# A minibinder sheet against a Microbacterium DUF4237 protein

A tryptophan in a target loop is the landmark of this site, flanking strands rich in leucine, isoleucine and valine. The target is a DUF4237 domain-containing protein from Microbacterium, and the binder is a 91-residue minibinder. All structures and outcomes here are computed predictions, and none comes from an assay.

Target sequence: MPTYAYTGTLADIGLGALTALMPRMAVHPEVEAFGPDGLISDVPVPVTVDPVTGAFTMNLIPSGDLTPTTGGSPGVDYIIEVARFEQTIDGTYYAGTDVWKFTAVAGGGNIGGMKGGSLLAVWIGPPWPPAPLPAGLYIDTLPPNPWGVVTRA

Starting binder: ERIIHEVDDKNRLKVTVIDDGKIKKEVEVLVSKSKEKVGIGYVQTIEHKGRTILIFQFDKLPNLIVVVFVRVLPNGGVDVNIQKVDEDDFQ

Predicted starting complex, target first:
Amino acid sequence: MPTYAYTGTLADIGLGALTALMPRMAVHPEVEAFGPDGLISDVPVPVTVDPVTGAFTMNLIPSGDLTPTTGGSPGVDYIIEVARFEQTIDGTYYAGTDVWKFTAVAGGGNIGGMKGGSLLAVWIGPPWPPAPLPAGLYIDTLPPNPWGVVTRA
Amino acid sequence: ERIIHEVDDKNRLKVTVIDDGKIKKEVEVLVSKSKEKVGIGYVQTIEHKGRTILIFQFDKLPNLIVVVFVRVLPNGGVDVNIQKVDEDDFQ
Repeated sequence: MPTYAYTGTLADIGLGALTALMPRMAVHPEVEAFGPDGLISDVPVPVTVDPVTGAFTMNLIPSGDLTPTTGGSPGVDYIIEVARFEQTIDGTYYAGTDVWKFTAVAGGGNIGGMKGGSLLAVWIGPPWPPAPLPAGLYIDTLPPNPWGVVTRA
Repeated sequence: ERIIHEVDDKNRLKVTVIDDGKIKKEVEVLVSKSKEKVGIGYVQTIEHKGRTILIFQFDKLPNLIVVVFVRVLPNGGVDVNIQKVDEDDFQ
């Protein structure tokens, strides 16, 4: 089963400012798929990010060699999820997720040069980013709403 | 728990919550009144303070976001809350 190295830095996907914040990164196919040698799960797989440079490497099957388990033509993109966490006196709390989708071209390489882009940023707060708010989905957890109030900026 | 989701041929998002091998909750929400079939484009799953949050984006409906909150209660019951954002596709 041929896999290739897909590389980049957080800056290559617009997240360079997160490098110093030690974000947690994972990658998975957008949907469960069949690869050349069997089933490929869409369960996120952790990706190690260099804490100084933001660099990462992923060993993946090219998108063109994946077929959705639901059928259809080959071609399954990958999703990178970068979770942000805040350190507080009460512990570590989830602060949001940034999502990057890309097509893993045959032969590997730097993902910043591949077809892709940001999908949807999610913030759960308060606290919030400084104004003007970045585009994305905002989940307001302040009482009295027991679930959170969802808005879009 | 395990959460299963799909869009049916009537363009309803169906979410099924399975806990301890049993279906505990089934919910549905209409995604589009159009005859054109809509599918799930992307699902983001977040665990936050004892809740599972599913954030759905749909193919062909770029402005619609559906958020499904799921919580398994201490008694084994399941609470679900659904919020739609940018519902202009319900014309």

Binder strands 4 to 7 cover the hydrophobic surface and that tryptophan, Trp147, while binder loops meet target Arg152. Residues numbered above 91 are the target's, and the rest are the binder's unless stated. Each variant is built on and compared with the reference, the best design so far.

## Strand 5 and its neighbours

Arg51Ile, Gln57Leu and Lys84Leu together are predicted to be strongly beneficial. On strand 5, Ile51 only grazes Trp147, giving up the arginine's packing and hydrogen bond, while position 57 moves from Leu120 to Leu119. Leucine plausibly suits that greasy patch better than glutamine, though its share is not isolated. Position 84 makes no lasting target contact either way. This variant becomes the reference.

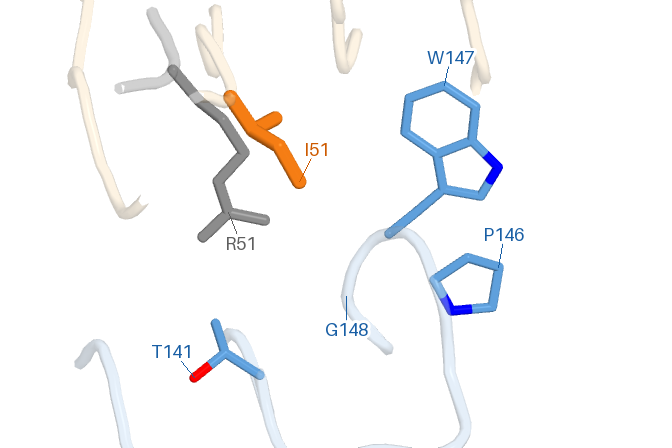
Arg51Ile near target Pro146 and Trp147, with the old side chain gray, the new one orange and target residues blue. In every panel, a dashed line is a polar contact in that particular model; the text goes by what most predictions agree on, which may be fewer bonds.

Ile51His, Phe69Leu and Arg71His are predicted to be neutral, so the reference stands. On strand 6, Leu69 keeps Trp147 but loses Ile139, Gly148 and Val150, and His71 lets go of Trp147. His51 now packs against the tryptophan and hydrogen-bonds to it, which may offset those losses.

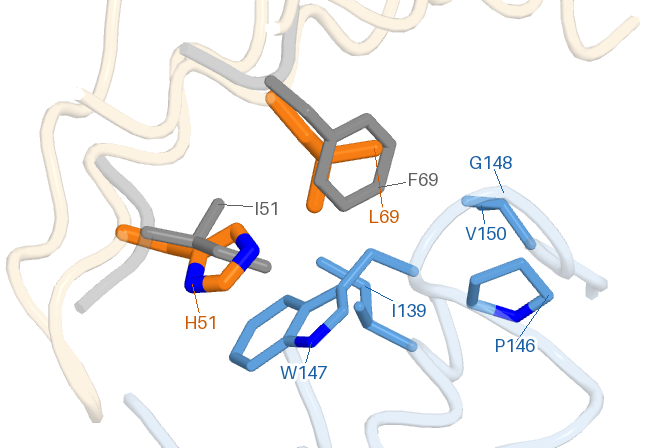
Phe69Leu and Ile51His with target Ile139, Trp147 and Val150.

The pair Gly41Leu and Ile53Met is predicted to be beneficial. Position 41 still only brushes target Glu30, and Met53 rests on Ile139 as isoleucine did. Nearby, Gln44 replaces Tyr42 as hydrogen-bond partner of target Glu81, Ile46 trades Ile124 for Val122, and Ile51 settles onto Trp147. The gain may reflect this reseating of the sheet. Both substitutions join the reference.

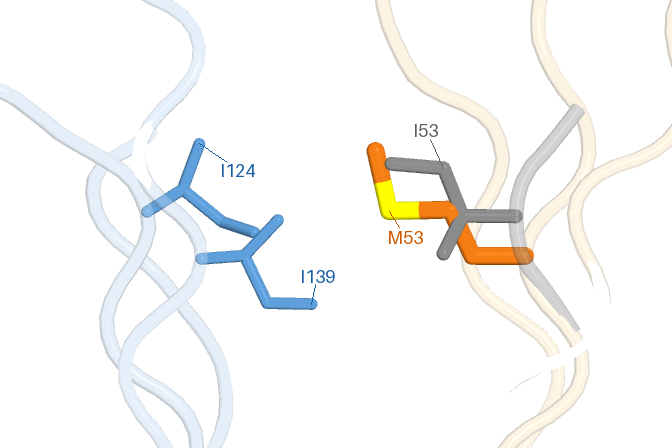
Ile53Met beside target Ile124 and Ile139.

## Strand 7 and the surroundings of Arg152

Ile65Trp, Val80Phe and Asn81Tyr are predicted to be strongly deleterious. The aromatics keep their predecessors' partners, Leu137 and Arg152 for position 65 and Trp147 for the others. However, Ile55 loses Leu137 and Phe69 loses Ile139, suggesting that the added bulk props the sheet away from the hydrophobic centre.

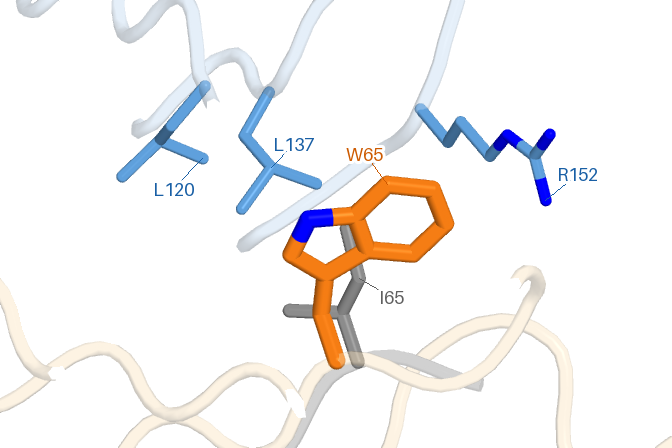
Ile65Trp among target Leu120, Leu137 and Arg152.

For Val85Phe with Asp86Ile, the prediction is strongly deleterious. Phe85 keeps Val150 but leaves Arg152, Ile86 cannot form the aspartate's salt bridge, and Asn63 loses its backbone hydrogen bond to the same arginine. This broad loosening probably outweighs a new contact between Glu87 and Arg152.

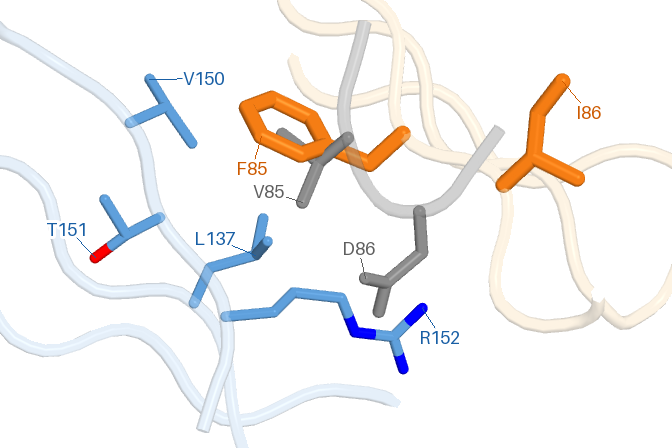
Val85Phe and Asp86Ile near target Val150 and Arg152.

The loop substitutions Pro62Gln and Asp86Gly are predicted to be deleterious. Gln62 hydrogen-bonds to the Leu119 backbone and takes over from Asn63 in bonding to Arg152, while glycine forfeits the salt bridge. Removing a proline and adding a glycine may also make these loops too flexible.

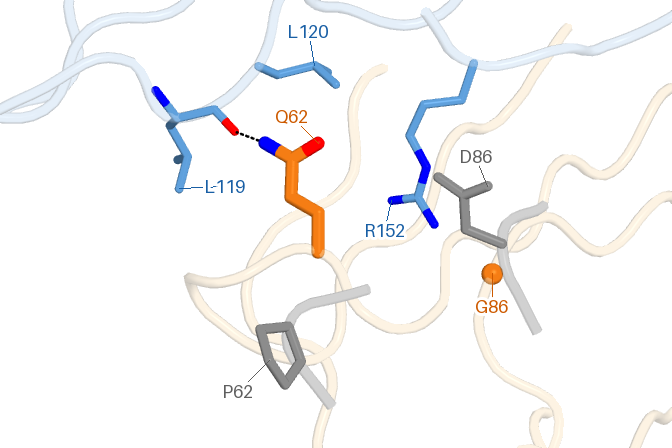
Pro62Gln and Asp86Gly with target Leu119 and Arg152.

Combining Asn63Asp, Gln83Glu and Asp86Thr is predicted to be neutral. Asp63 retains the bond to Arg152, which uses the binder's backbone. Glu83 still lies against Val150 but drops the hydrogen bonds to the Gly148 and Val150 backbone, and Thr86 loses the salt bridge. These polar links seem dispensable here, perhaps helped by a new backbone bond from Pro62 to Arg152.

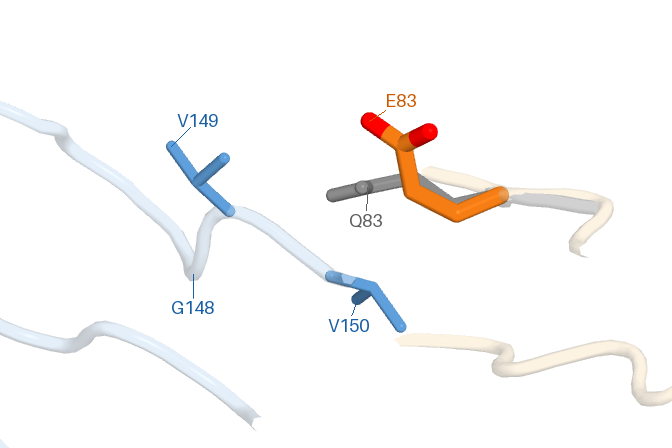
Gln83Glu alongside target Gly148, Val149 and Val150.

## The hydrophobic centre and the Trp147 loop

Ile55Ala, Phe69Ile and Arg71His are predicted to be strongly deleterious. Ile55 spans Leu120, Val122 and Leu137, a surface alanine can hardly reach. Ile69 retains only Trp147, and His71 disengages. Similar losses at 69 and 71 were tolerated alongside His51, so suspicion falls on Ala55, although the backgrounds differ.

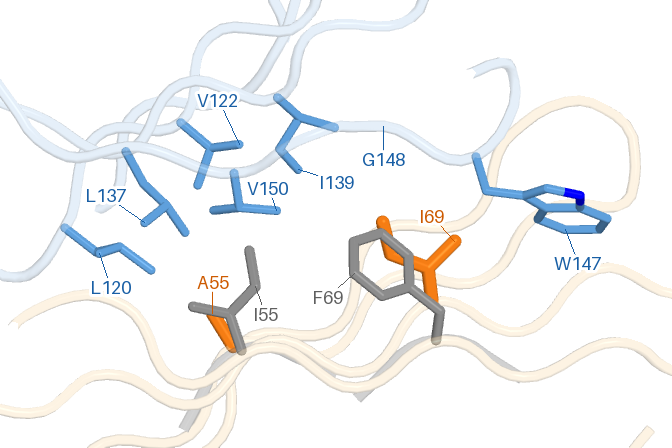
Phe69Ile and Ile55Ala over target Val122, Leu137, Ile139 and Trp147.

A neutral result is predicted for Asn81Trp with Asp86Lys. Trp81 stays against Trp147 and adds a hydrogen bond to its backbone. Lys86 leaves the like-charged Arg152, which Phe90 now contacts. Gains and losses may simply balance.

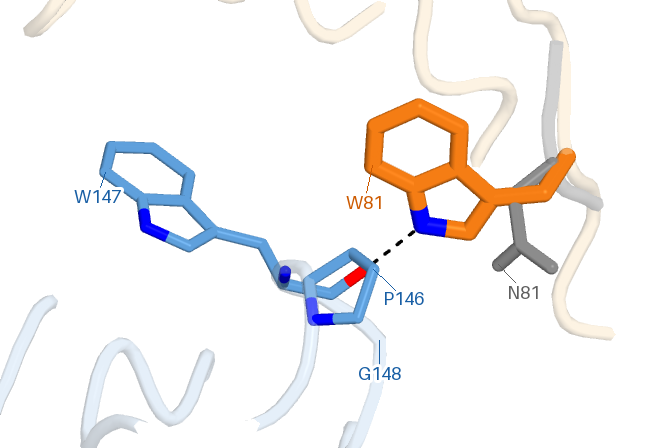
Asn81Trp beside target Pro146, Trp147 and Gly148.

Phe69Ile with Gln83Met is predicted to be deleterious. Isoleucine again misses Ile139, Gly148 and Val150, while Met83 exchanges glutamine's hydrogen bonds and Val150 packing for contact with Gly148. His48 and Met53 reach Trp147, apparently without making up the difference.

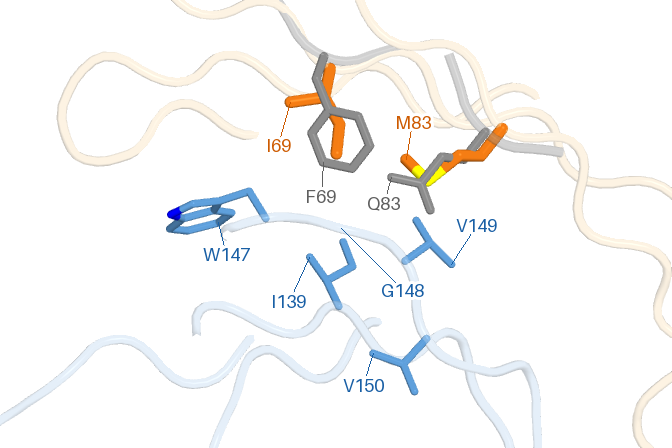
Gln83Met and Phe69Ile with target Ile139, Gly148 and Val150.

Ile46Met and Phe69His together are predicted to be strongly deleterious. Met46, on strand 4, preserves the contacts with Tyr94 and Val122. His69 keeps Trp147 and bonds to its backbone, but abandons Ile139, Gly148 and Val150. A polar ring is probably a poor replacement among these aliphatic side chains.

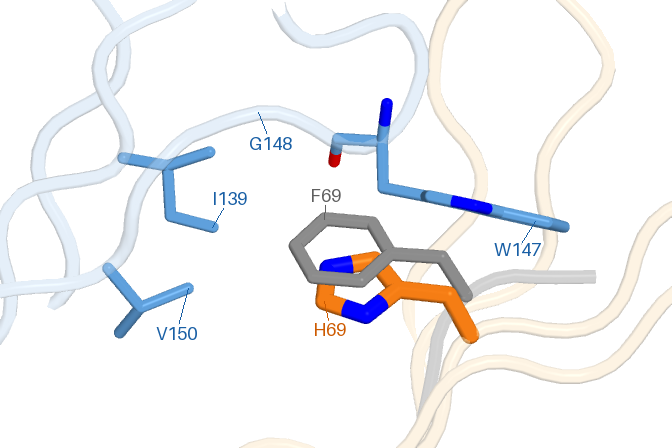
Phe69His among target Ile139, Trp147 and Val150.

The prediction for Phe69Leu with Asn81Ser is deleterious. Ser81 still meets Trp147, but Leu69 again covers only the tryptophan, and the Asp86 salt bridge disappears. Unlike the earlier Leu69 variant, this one lacks His51, a possible source of compensation.

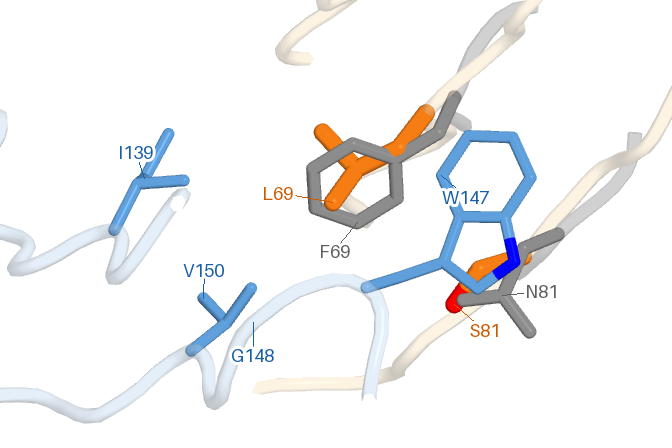
Phe69Leu and Asn81Ser near target Ile139, Trp147 and Val150.

## The Leu119 patch and the rims of the site

Leu57Gln, Asn63Asp and Asn81Arg are predicted to be strongly deleterious. The original residues contact Leu119, Arg152 and Trp147 respectively, but the variant cannot be placed reliably on the target, so its contacts offer no explanation. Asp63 was tolerated earlier, which points tentatively to the other substitutions.

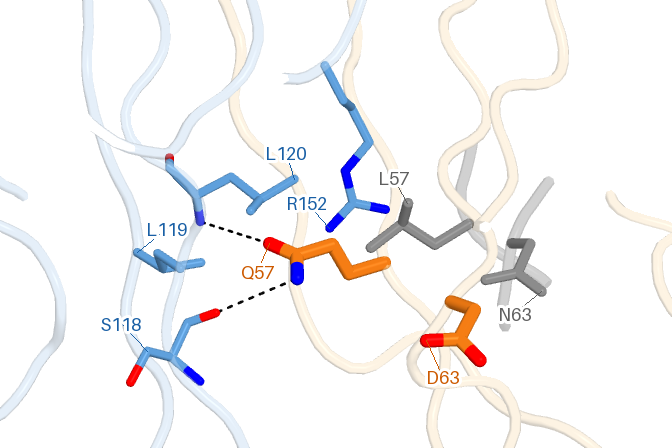
Leu57Gln and Asn63Asp with target Leu119, Leu120 and Arg152.

Pairing Leu57Ala with Arg71Val is also predicted to be strongly deleterious. Ala57 no longer reaches Leu119, whereas Val71 stays on Trp147, and strand 4 rearranges its contacts. This fits a preference for leucine at 57, without clearing Val71.

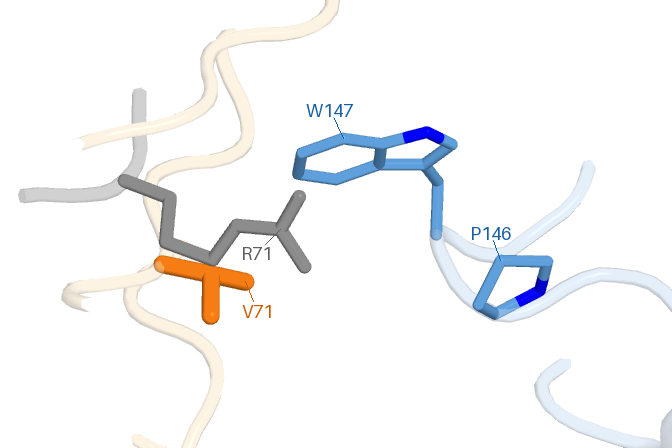
Arg71Val beside target Pro146 and Trp147.

Phe69Trp with Asp79Val is predicted to be deleterious. Val79 touches Trp147 as aspartate did. Trp69 holds Trp147 and Val150 and bonds to the Trp147 backbone, yet loses Ile139 and Gly148, while Gln83 loses its bond to Gly148. Ring shape seems to matter more than sheer size.

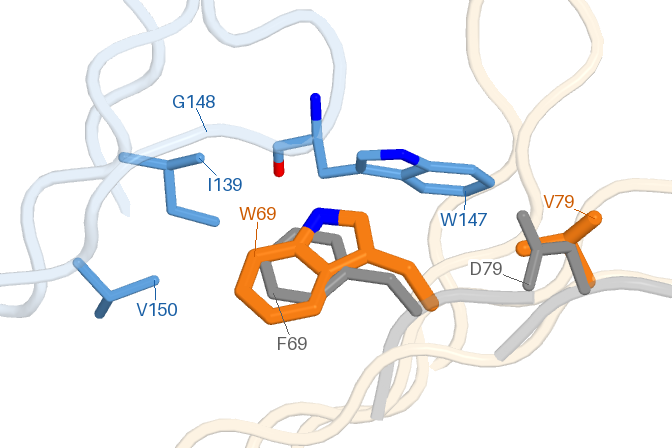
Phe69Trp and Asp79Val near target Ile139, Trp147 and Val150.

For Leu57Tyr, Val67Tyr and Asp86Gln, the predicted effect is strongly deleterious. No trustworthy bound arrangement emerges. Tyrosines might crowd the places where Leu57 meets Leu119 and Val67 meets Val150, but that is conjecture.

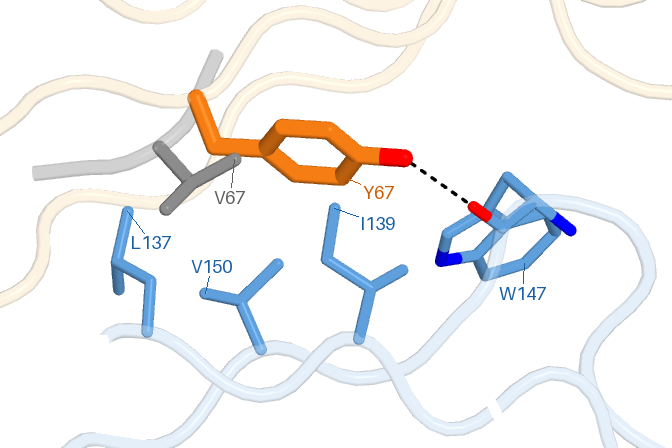
Val67Tyr among target Leu137, Ile139 and Val150.

The conservative pair Asp79Glu and Asp86Asn is predicted to be neutral. Glu79 remains on Trp147, and Asn86 lies against Arg152 without a salt bridge, again suggesting that the charge at 86 contributes little.

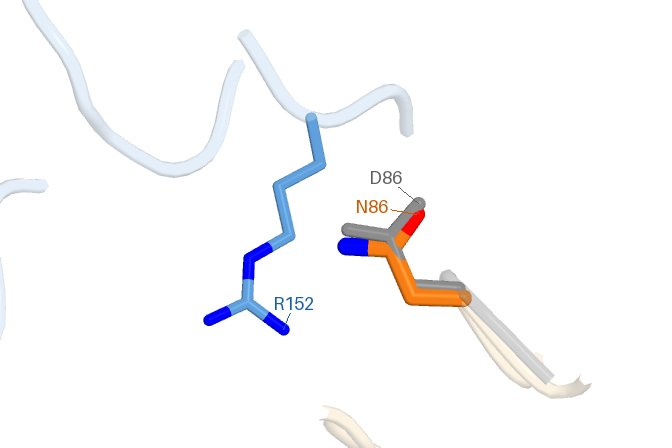
Asp86Asn next to target Arg152.

Ile46Met, Val80Met and Asn81Leu are predicted to be deleterious. Met46 adds Ile124 to Tyr94 and Val122, Met80 still only skims Trp147, and Leu81 stays against it. The hydrogen bond to target Glu81 passes from Gln44 back to Tyr42. These contacts do not explain the decline.

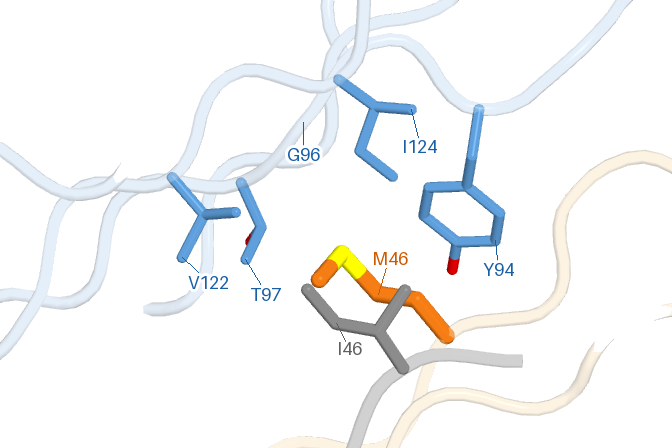
Ile46Met with target Tyr94, Val122 and Ile124.

## The interface as a whole

The best design carries Gly41Leu, Arg51Ile, Ile53Met, Gln57Leu and Lys84Leu. It is predicted to be far better than the start, and its interface is modelled with confidence.

Final binder: ERIIHEVDDKNRLKVTVIDDGKIKKEVEVLVSKSKEKVGILYVQTIEHKGITMLIFLFDKLPNLIVVVFVRVLPNGGVDVNIQLVDEDDFQ

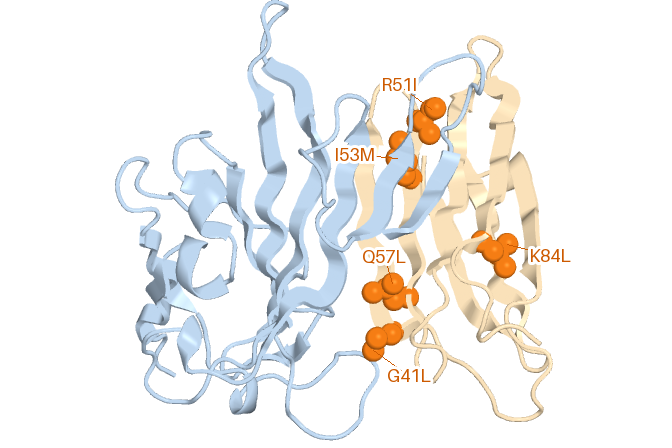
The final complex, with the target pale blue, the binder pale orange and side chains that differ from the start as orange spheres.

The predictions favor a closely fitted hydrophobic face: Leu57 on Leu119, Ile55 across Leu120, Val122 and Leu137, Met53 on Ile139, and compact aliphatics at 65, 67 and 85. At 69, phenylalanine alone among the residues tried links Ile139 to Trp147 and Val150. Since substitutions always come in groups, these individual preferences remain inferences.

The rim is more forgiving, with neutral variants carrying changes at 63, 79, 81, 83 and 86, and the salt bridge to Arg152 appears optional. The predictions argue against trimming 55 or 57 to alanine, putting large aromatics at 65, 67 or 85, and trading the reach of Phe69 for a hydrogen bond.